# Nanobody variants against a streptococcal chromosome assembly-related protein

The target was a chromosome assembly-related protein from Streptococcus, or possibly one domain of it: MMNLKYFKSLSLITLLSLSAFAGTYQAKTYADDTTHSSSLNINVKSVEKKLADADKEAEPIYSKMDKIQKRIKTIRADKLTSYEKSLTKKINTLNEKHQQLLETFYSQLGDKRWHSKTEALDLVSKSNLSHSDKSQLNSYFKDYYTYQRELNQKYHNFKKLTRSQENKLKTLTQKADAIYKKHGITKDILKAYYAQKGMKAD

The starting binder was a nanobody (VHH) of 118 residues: EVQLVESGGGLVQPGGSLTLSCAASGFDFSGFFMAWYRQAPGKKRELVAAITTDGVRLYMDSVKGRFTISRDNAKNSVYLQMNSLRAEDTAVYYCARTRPDFFKPDSWGQGTLVTVSS

Computed backbone of the complex, before any changes:
Amino acid sequence: MMNLKYFKSLSLITLLSLSAFAGTYQAKTYADDTTHSSSLNINVKSVEKKLADADKEAEPIYSKMDKIQKRIKTIRADKLTSYEKSLTKKINTLNEKHQQLLETFYSQLGDKRWHSKTEALDLVSKSNLSHSDKSQLNSYFKDYYTYQRELNQKYHNFKKLTRSQENKLKTLTQKADAIYKKHGITKDILKAYYAQKGMKAD
Amino acid sequence: EVQLVESGGGLVQPGGSLTLSCAASGFDFSGFFMAWYRQAPGKKRELVAAITTDGVRLYMDSVKGRFTISRDNAKNSVYLQMNSLRAEDTAVYYCARTRPDFFKPDSWGQGTLVTVSS
Repeated sequence: MMNLKYFKSLSLITLLSLSAFAGTYQAKTYADDTTHSSSLNINVKSVEKKLADADKEAEPIYSKMDKIQKRIKTIRADKLTSYEKSLTKKINTLNEKHQQLLETFYSQLGDKRWHSKTEALDLVSKSNLSHSDKSQLNSYFKDYYTYQRELNQKYHNFKKLTRSQENKLKTLTQKADAIYKKHGITKDILKAYYAQKGMKAD
Repeated sequence: EVQLVESGGGLVQPGGSLTLSCAASGFDFSGFFMAWYRQAPGKKRELVAAITTDGVRLYMDSVKGRFTISRDNAKNSVYLQMNSLRAEDTAVYYCARTRPDFFKPDSWGQGTLVTVSS
């Protein structure tokens, strides 16, 4: 059962997450890559030298990547951050204003959940609340989802403004990867290197 | 400017659990390897766990089986789930951005203190 404390916290986290990130959640699905180790015979010092040489050659690429990210951060500060702060404040004020009513509404839901404005309004209509309380909850959910939609639009526009910069980062990442490959740093060599340095995969 | 901000440190009893988080900004997070390091009083900063761009997770022997590293590229975040904590896990924990050599990070957070004490 979702508790108002958690709902309020999820709202804030969701707003900040929308403003900060665009990709799919993948961290837990990368739990292991236990595909084979061929037990490659490697010379640790030779691999260390190849890594050091690749790092030196790749340094201008990583420096460019950092400058591009500084530019993206500046655009975010100029075009998105104030909206994030304003909308977060509006949502916090909205939640505080209706805190007791939201707690009462949640206490009636049992296992029921919603994933859209339409679903939330439907649950309100079916709830065991007064007409006045239902009217206030309807207003609450309409405002809440309006703020969420506004933030999503600002985030989408920010991503459009930074698309060229993001594409440059992808190209630079590929160039960095090519440098490591040129120095003989393959995935299999890296796996053997990590193992000889005392790291164990899941 | 590369920024790595750790959180989730605190005081915990032996056998307890903590989750550390690291919020990253100022670089293409999904394009970099990430690591957790720690520094106990009077000791060198040491690697604890690392995660590649494609999610391969690696651990030093001292923590394998107790700690789990993970990343969320959508949130530009890396996590360290620490279970079965021991007094020797007491340290400042650092999030680090790395290149393929996890042993030579190029950027660090300011750290979060974990104290394991009864």

All structures were computed rather than measured, and each change in binding represents a structure prediction model's assessment of that variant's interface. Residues are numbered sequentially along each chain, not by an antibody scheme.

## The binding site

The site was largely helical. In the starting complex, the binder's third complementarity-determining region (CDR3) lay against a hydrophobic surface formed by target Leu51, Tyr180, Leu190, Tyr193 and Tyr194. It also reached a helix carrying target Glu59, Tyr62 and Asp66, which CDR1 touched as well. CDR2 and the adjoining framework ran alongside the target's C-terminal tail, Gly198 to Asp202.

## The C-terminal tail and the surface under CDR3

Step 1 applied Thr53Phe/Arg57Tyr/Tyr59Asp/Phe102Leu to the starting design. Binder Arg57 and Tyr59 had made backbone hydrogen bonds with target Asp202 and Lys200, respectively, and Arg57 also formed a salt bridge with Asp202. Thr53 had grazed target Tyr30, and Phe102 had rested on target Tyr194. The combination was predicted to impair binding severely, and the model could not place the variant reliably. Removing a positive charge and adding a negative one near the target's terminal aspartate may have been unfavorable, although no single mutation could be blamed.

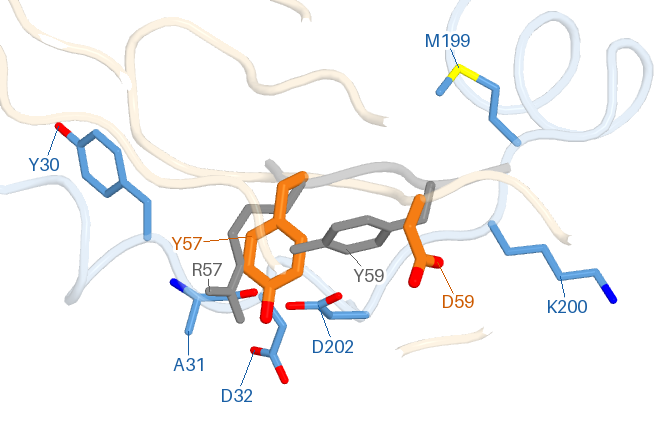
Arg57Tyr and Tyr59Asp overlaid on the earlier pose near target Met199, Lys200 and Asp202, with old side chains gray, new ones orange and target residues blue. These views use one predicted model apiece and draw its polar contacts as dashes; some don't hold up in repeat predictions, and the text doesn't count them.

Step 2, Arg57Trp/Phe103Ala, replaced the same arginine along with a phenylalanine that had lain against target Tyr193, Lys197 and Met199. By the model, this variant was far less likely to bind than the start. No dependable pose emerged. Tryptophan cannot form the salt bridge and alanine covers little hydrophobic surface, so either loss could have contributed.

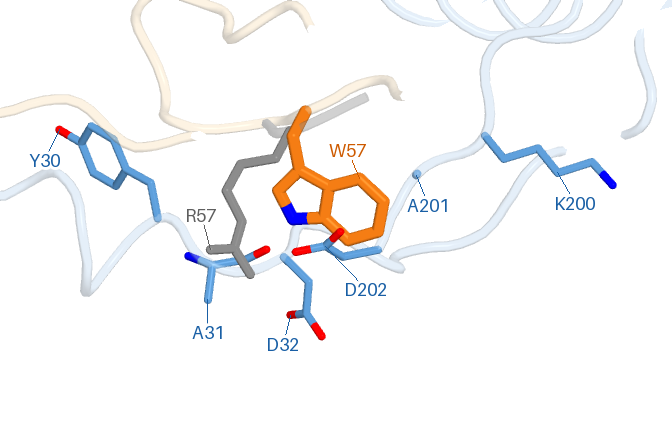
Arg57Trp overlaid on the earlier pose, beside target Lys200, Ala201 and Asp202.

In step 3, Arg99Gly/Pro100Val altered CDR3. Arg99 had paired with target Glu59 and leaned on Tyr62, while Pro100 had contacted target Tyr180 and Leu190 and hydrogen-bonded through its backbone to Tyr194. The pair was expected to hurt badly, and the starting design remained the current lead. The new contacts were uncertain, but losing a proline and gaining a glycine probably loosened the loop, in addition to removing a salt bridge.

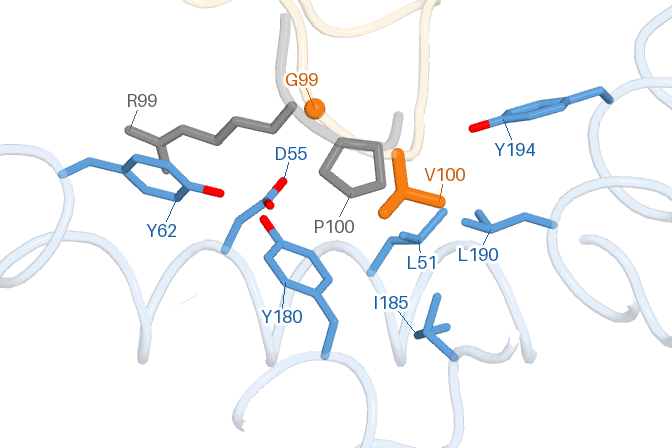
Arg99Gly and Pro100Val overlaid on the earlier pose, among target Tyr62, Tyr180, Leu190 and Tyr194.

## CDR2 along the tail

Step 4 made the single mutation Leu58Phe, at a CDR2 residue that had nestled among target Tyr194, Met199 and Ala201. It was predicted to improve binding, and the variant became the current lead. Phe58 kept those neighbors and added target Lys200. Elsewhere, binder Phe103 gained contact with target Tyr194, while binder Met60 lost target Gly198 and Met199. The ring may have fitted the space between helix and tail better in this background.

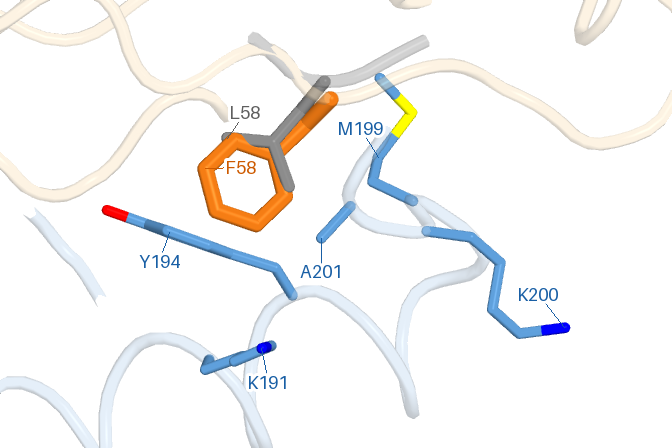
Leu58Phe with target Lys191, Tyr194, Met199, Lys200 and Ala201.

Step 5 introduced Thr52Phe/Tyr59Asn into CDR2. Thr52 had lacked a consistent target partner, whereas Tyr59 had lain against target Asp202 and bonded to the backbone of Lys200. The mutations were predicted to be very harmful and were not kept. Phe52 reached target Lys187 and Tyr194, and Asn59 retained the backbone bond while hydrogen-bonding to target Asp202. The framework gained contacts with the tail, although binder Asp28 lost target Leu169 and binder Phe103 lost target Tyr194. These mixed changes did not explain so large a decline.

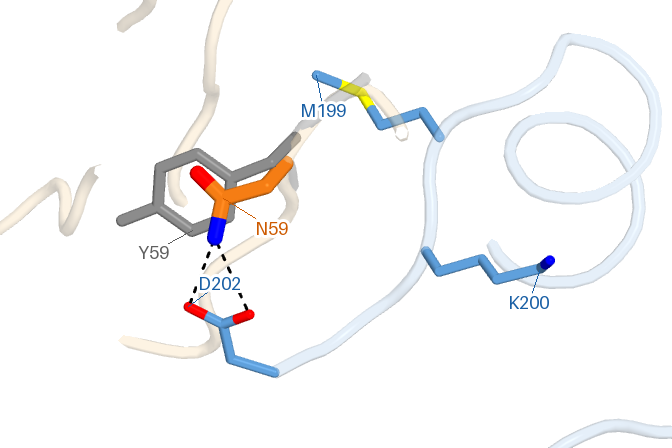
Tyr59Asn next to target Met199, Lys200 and Asp202.

Step 6, Arg57Tyr/Phe58Gln, changed both the partner of target Asp202 and the ring lying between target Tyr194 and the tail. Predicted binding fell far below that of the current lead, with no trustworthy pose. A polar glutamine may have been poorly suited to the hydrophobic surface, but its effect could not be separated from the loss of the arginine.

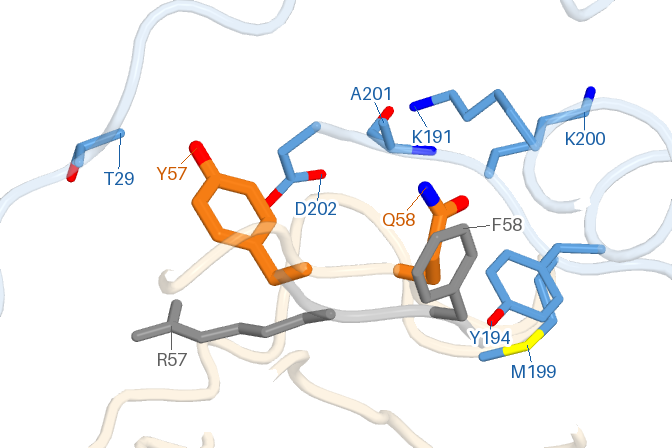
Arg57Tyr and Phe58Gln with target Tyr194 and the tail from Met199 to Asp202.

In step 7, Val56Ser/Arg99Gly replaced a CDR2 valine that had only brushed target Tyr30, together with the CDR3 arginine paired with target Glu59. This variant was much less likely to bind, by the model, and its placement was uncertain. Arg99Gly had now appeared in two large declines with different partners, which suggested a role for the arginine without isolating it.

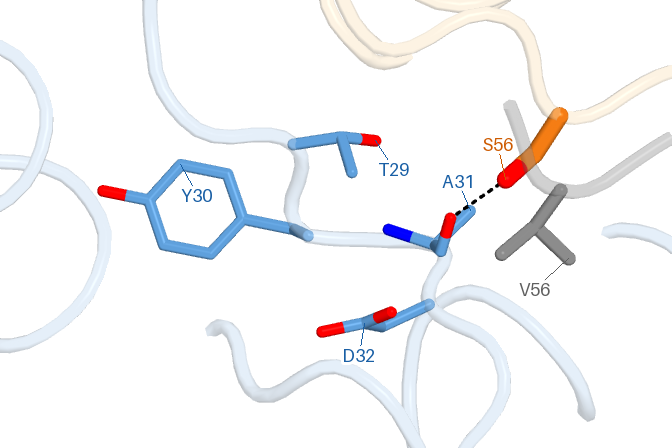
Val56Ser near target Thr29, Tyr30, Ala31 and Asp32.

## The Tyr180 pocket and the surrounding contacts

Step 8 combined Gly26Glu/Pro100Trp. Gly26 in CDR1 had made marginal contact with target Gln69, and Pro100 had occupied the pocket by target Tyr180 and Leu190. The pair was predicted to be harmless but no real help, so the current lead was unchanged. Glu26 formed a salt bridge with target Lys73. Trp100 contacted target Asp177, Tyr180 and Ile185 and kept the backbone bond to Tyr194, but no longer lay against Leu190. The pocket apparently had room for a large ring, although the added contacts brought no net benefit.

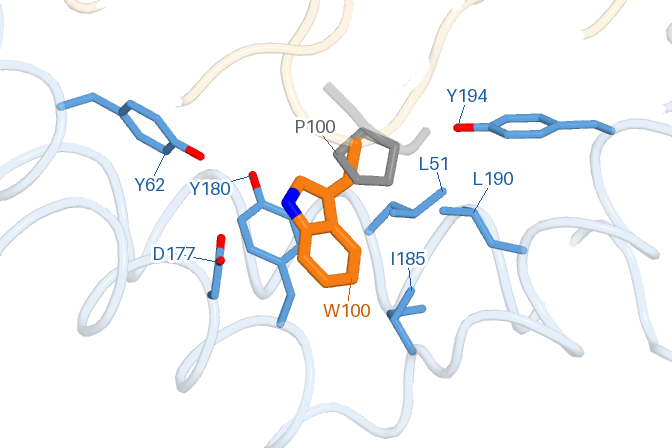
Pro100Trp among target Asp177, Tyr180, Ile185, Leu190 and Tyr194.

Step 9 tested Ala50Val alone, at a CDR2 position just within reach of target Met199. It was predicted to impair binding greatly, and the model found no convincing arrangement for the complex. The alanine's faint contact did not account for this. Possibly the branched valine crowded neighboring binder residues or the target methionine.

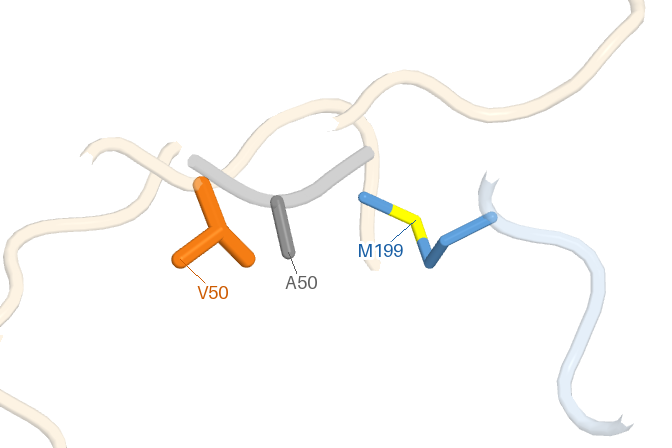
Ala50Val beside target Met199.

Step 10 spread Asp28Thr/Phe32His/Asp54Gln/Arg99Lys across the three CDRs. Asp28 had contacted target Leu169, Phe32 and Arg99 had both met target Tyr62, and Arg99 had paired with target Glu59. In the current lead, Asp54 had only skimmed target residues 28 to 30. The set was expected to hurt severely and gave no reliable pose. Lysine preserved the charge at position 99, so either arginine's shape mattered or other changes, such as the more polar ring at 32, were responsible.

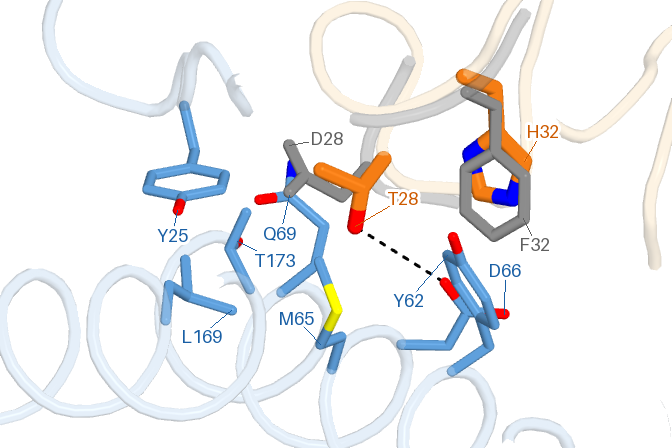
Asp28Thr and Phe32His with target Tyr62, Met65, Asp66 and Leu169.

In step 11, Asp28Leu/Asp101Arg/Phe102Tyr/Phe103Ile changed the neighbor of target Leu169 and a stretch of CDR3. Asp101 had touched target Leu51 and hydrogen-bonded to Tyr193, and the two phenylalanines had together covered target Tyr193, Tyr194, Lys197 and Met199. The model rated binding far less likely and left the new contacts unresolved. The charge reversal at 101 and the loss of the ring at 103 were both plausible causes.

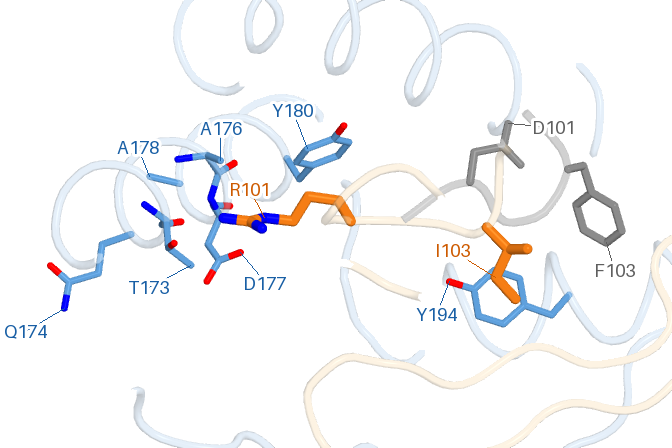
Asp101Arg and Phe103Ile overlaid on the earlier pose, with target Thr173, Asp177, Tyr180 and Tyr194.

Step 12, Arg57Glu/Pro100Ile, altered the residues facing target Asp202 and the Tyr180 pocket. It was predicted to be strongly harmful, leaving the Leu58Phe variant as the current lead. The binder could not be positioned with confidence. Glutamate may have repelled the target aspartate, and isoleucine, which like valine branches close to the backbone, may have distorted CDR3.

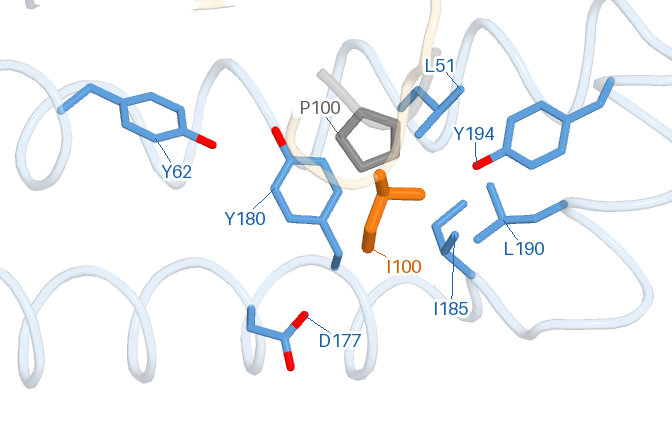
Pro100Ile with target Asp177, Tyr180, Ile185, Leu190 and Tyr194.

## The CDR1 edge and the charged contacts

Step 13 made Asp28Ala/Phe102Ile, at residues that had rested on target Leu169 and Tyr194, respectively. The pair was expected to help, and both mutations joined Leu58Phe in the current lead. Ala28 touched target Met65 as well as Leu169, Ile102 stayed on target Tyr194, and binder Asp61 gained contact with target Lys200. A small uncharged residue may have suited the methionine and leucine better than aspartate did, although the benefit could have come from either mutation.

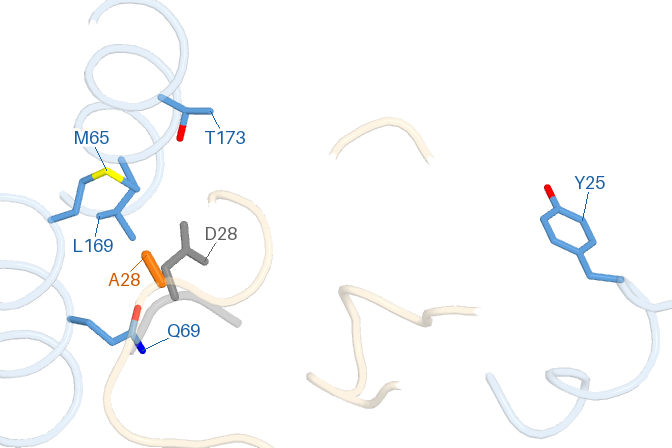
Asp28Ala near target Met65, Gln69, Leu169 and Thr173.

Step 14, Asp54Ser/Arg57Lys, changed CDR2 residues that formed salt bridges in the current lead with target Lys187 and Asp202, respectively. The predicted effect was neutral, and the mutations were not carried forward. Ser54 had no lasting target contact, and Lys57 kept only the backbone hydrogen bond to target Asp202. Both salt bridges therefore appeared dispensable, at least while the backbone pairing and a positive charge at 57 remained.

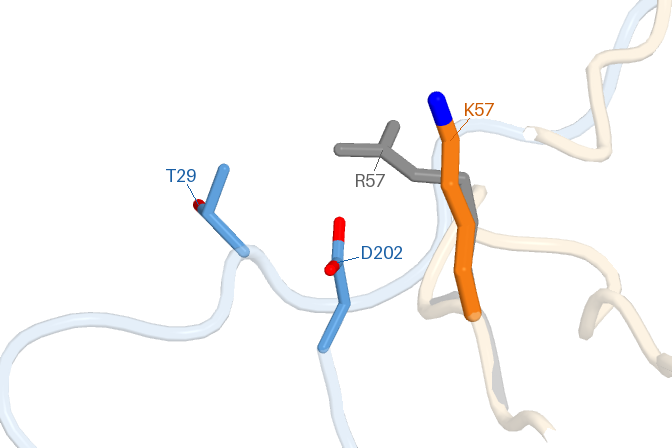
Arg57Lys with target Thr29 and Asp202.

Step 15 introduced Phe27Leu/Phe32Tyr/Phe58Val/Pro100Tyr. Phe27 had lightly touched target Asp66 and Gln69, and Phe32 had rested on target Tyr62. Phe58 had contacted target Lys191, Tyr194 and the tail, while Pro100 had sat against target Tyr180 and Leu190. The combination was predicted to improve binding and became the current lead.

The pose shifted. Tyr100 kept the proline's contacts, reached target Ile185 and hydrogen-bonded to target Asp177. Tyr32 added target Met65, Val58 retained its neighbors except target Lys191, and Leu27 stayed peripheral. Binder Ala28 gained a backbone hydrogen bond to target Asp66, and binder Phe33 met target Leu190. Tyrosine plausibly suited a hydrophobic pocket with an acidic rim, but the gain belonged to the four mutations together.

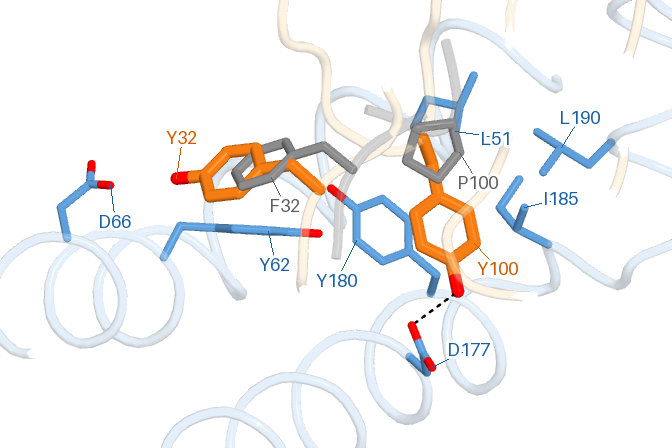
Pro100Tyr and Phe32Tyr with target Tyr62, Asp66, Asp177, Tyr180, Ile185 and Leu190.

In step 16, Tyr32Ala/Arg97His replaced the ring lying on target Tyr62 and Met65 and the CDR3 arginine paired with target Asp66. The pair was predicted to be harmful and was not kept. Neither new residue held a steady target contact, and the pose moved. Binder Ala28 lost target Asp66, and Tyr100 no longer pressed against target Asp177. A new backbone bond from Leu27 to target Gln69 and a salt bridge from Arg57 to target Asp202 apparently did not compensate for the contacts lost along the acidic helix.

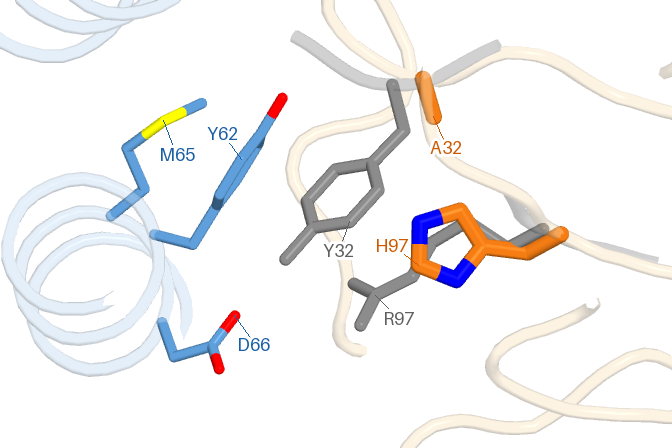
Tyr32Ala and Arg97His facing target Tyr62, Met65 and Asp66.

## The interface as a whole

The best design of the series was the step 15 variant, which differed from the start by Phe27Leu/Asp28Ala/Phe32Tyr/Leu58Val/Pro100Tyr/Phe102Ile. By the model, it was far more likely to bind than the start, and its interface was predicted with confidence.

Its sequence was: EVQLVESGGGLVQPGGSLTLSCAASGLAFSGYFMAWYRQAPGKKRELVAAITTDGVRVYMDSVKGRFTISRDNAKNSVYLQMNSLRAEDTAVYYCARTRYDIFKPDSWGQGTLVTVSS

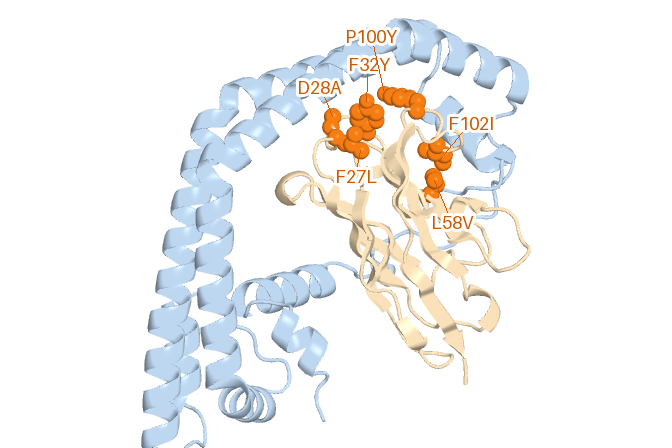
The whole final complex, with the target pale blue, the binder pale orange and side chains that differ from the start as orange spheres.

The predictions favored a CDR3 that covered the target's hydrophobic surface. In the best design, Tyr100 filled the target's Tyr180 pocket and bonded to its Asp177, Asp101 bonded to target Tyr193, and the hydrophobic Ile102 and Phe103 lay on target Tyr194. Along the acidic helix, the favored arrangement had binder Arg97 and Arg99 opposite target Asp66 and Glu59, a phenylalanine or tyrosine at 32 against target Tyr62, and a small alanine at 28. At the tail, it had backbone pairing through binder positions 57 and 59, with arginine or lysine at 57, a hydrophobic side chain at 58 and tyrosine at 59.

The predictions argued most directly against enlarging binder Ala50 to valine. Evidence from combined mutations also weighed against aromatic or acidic residues at 57, polar replacements at 58 or 59, glycine at 99, valine or isoleucine at 100, and loss of the ring at 32 or 103. Additional contacts alone did not ensure better predicted binding.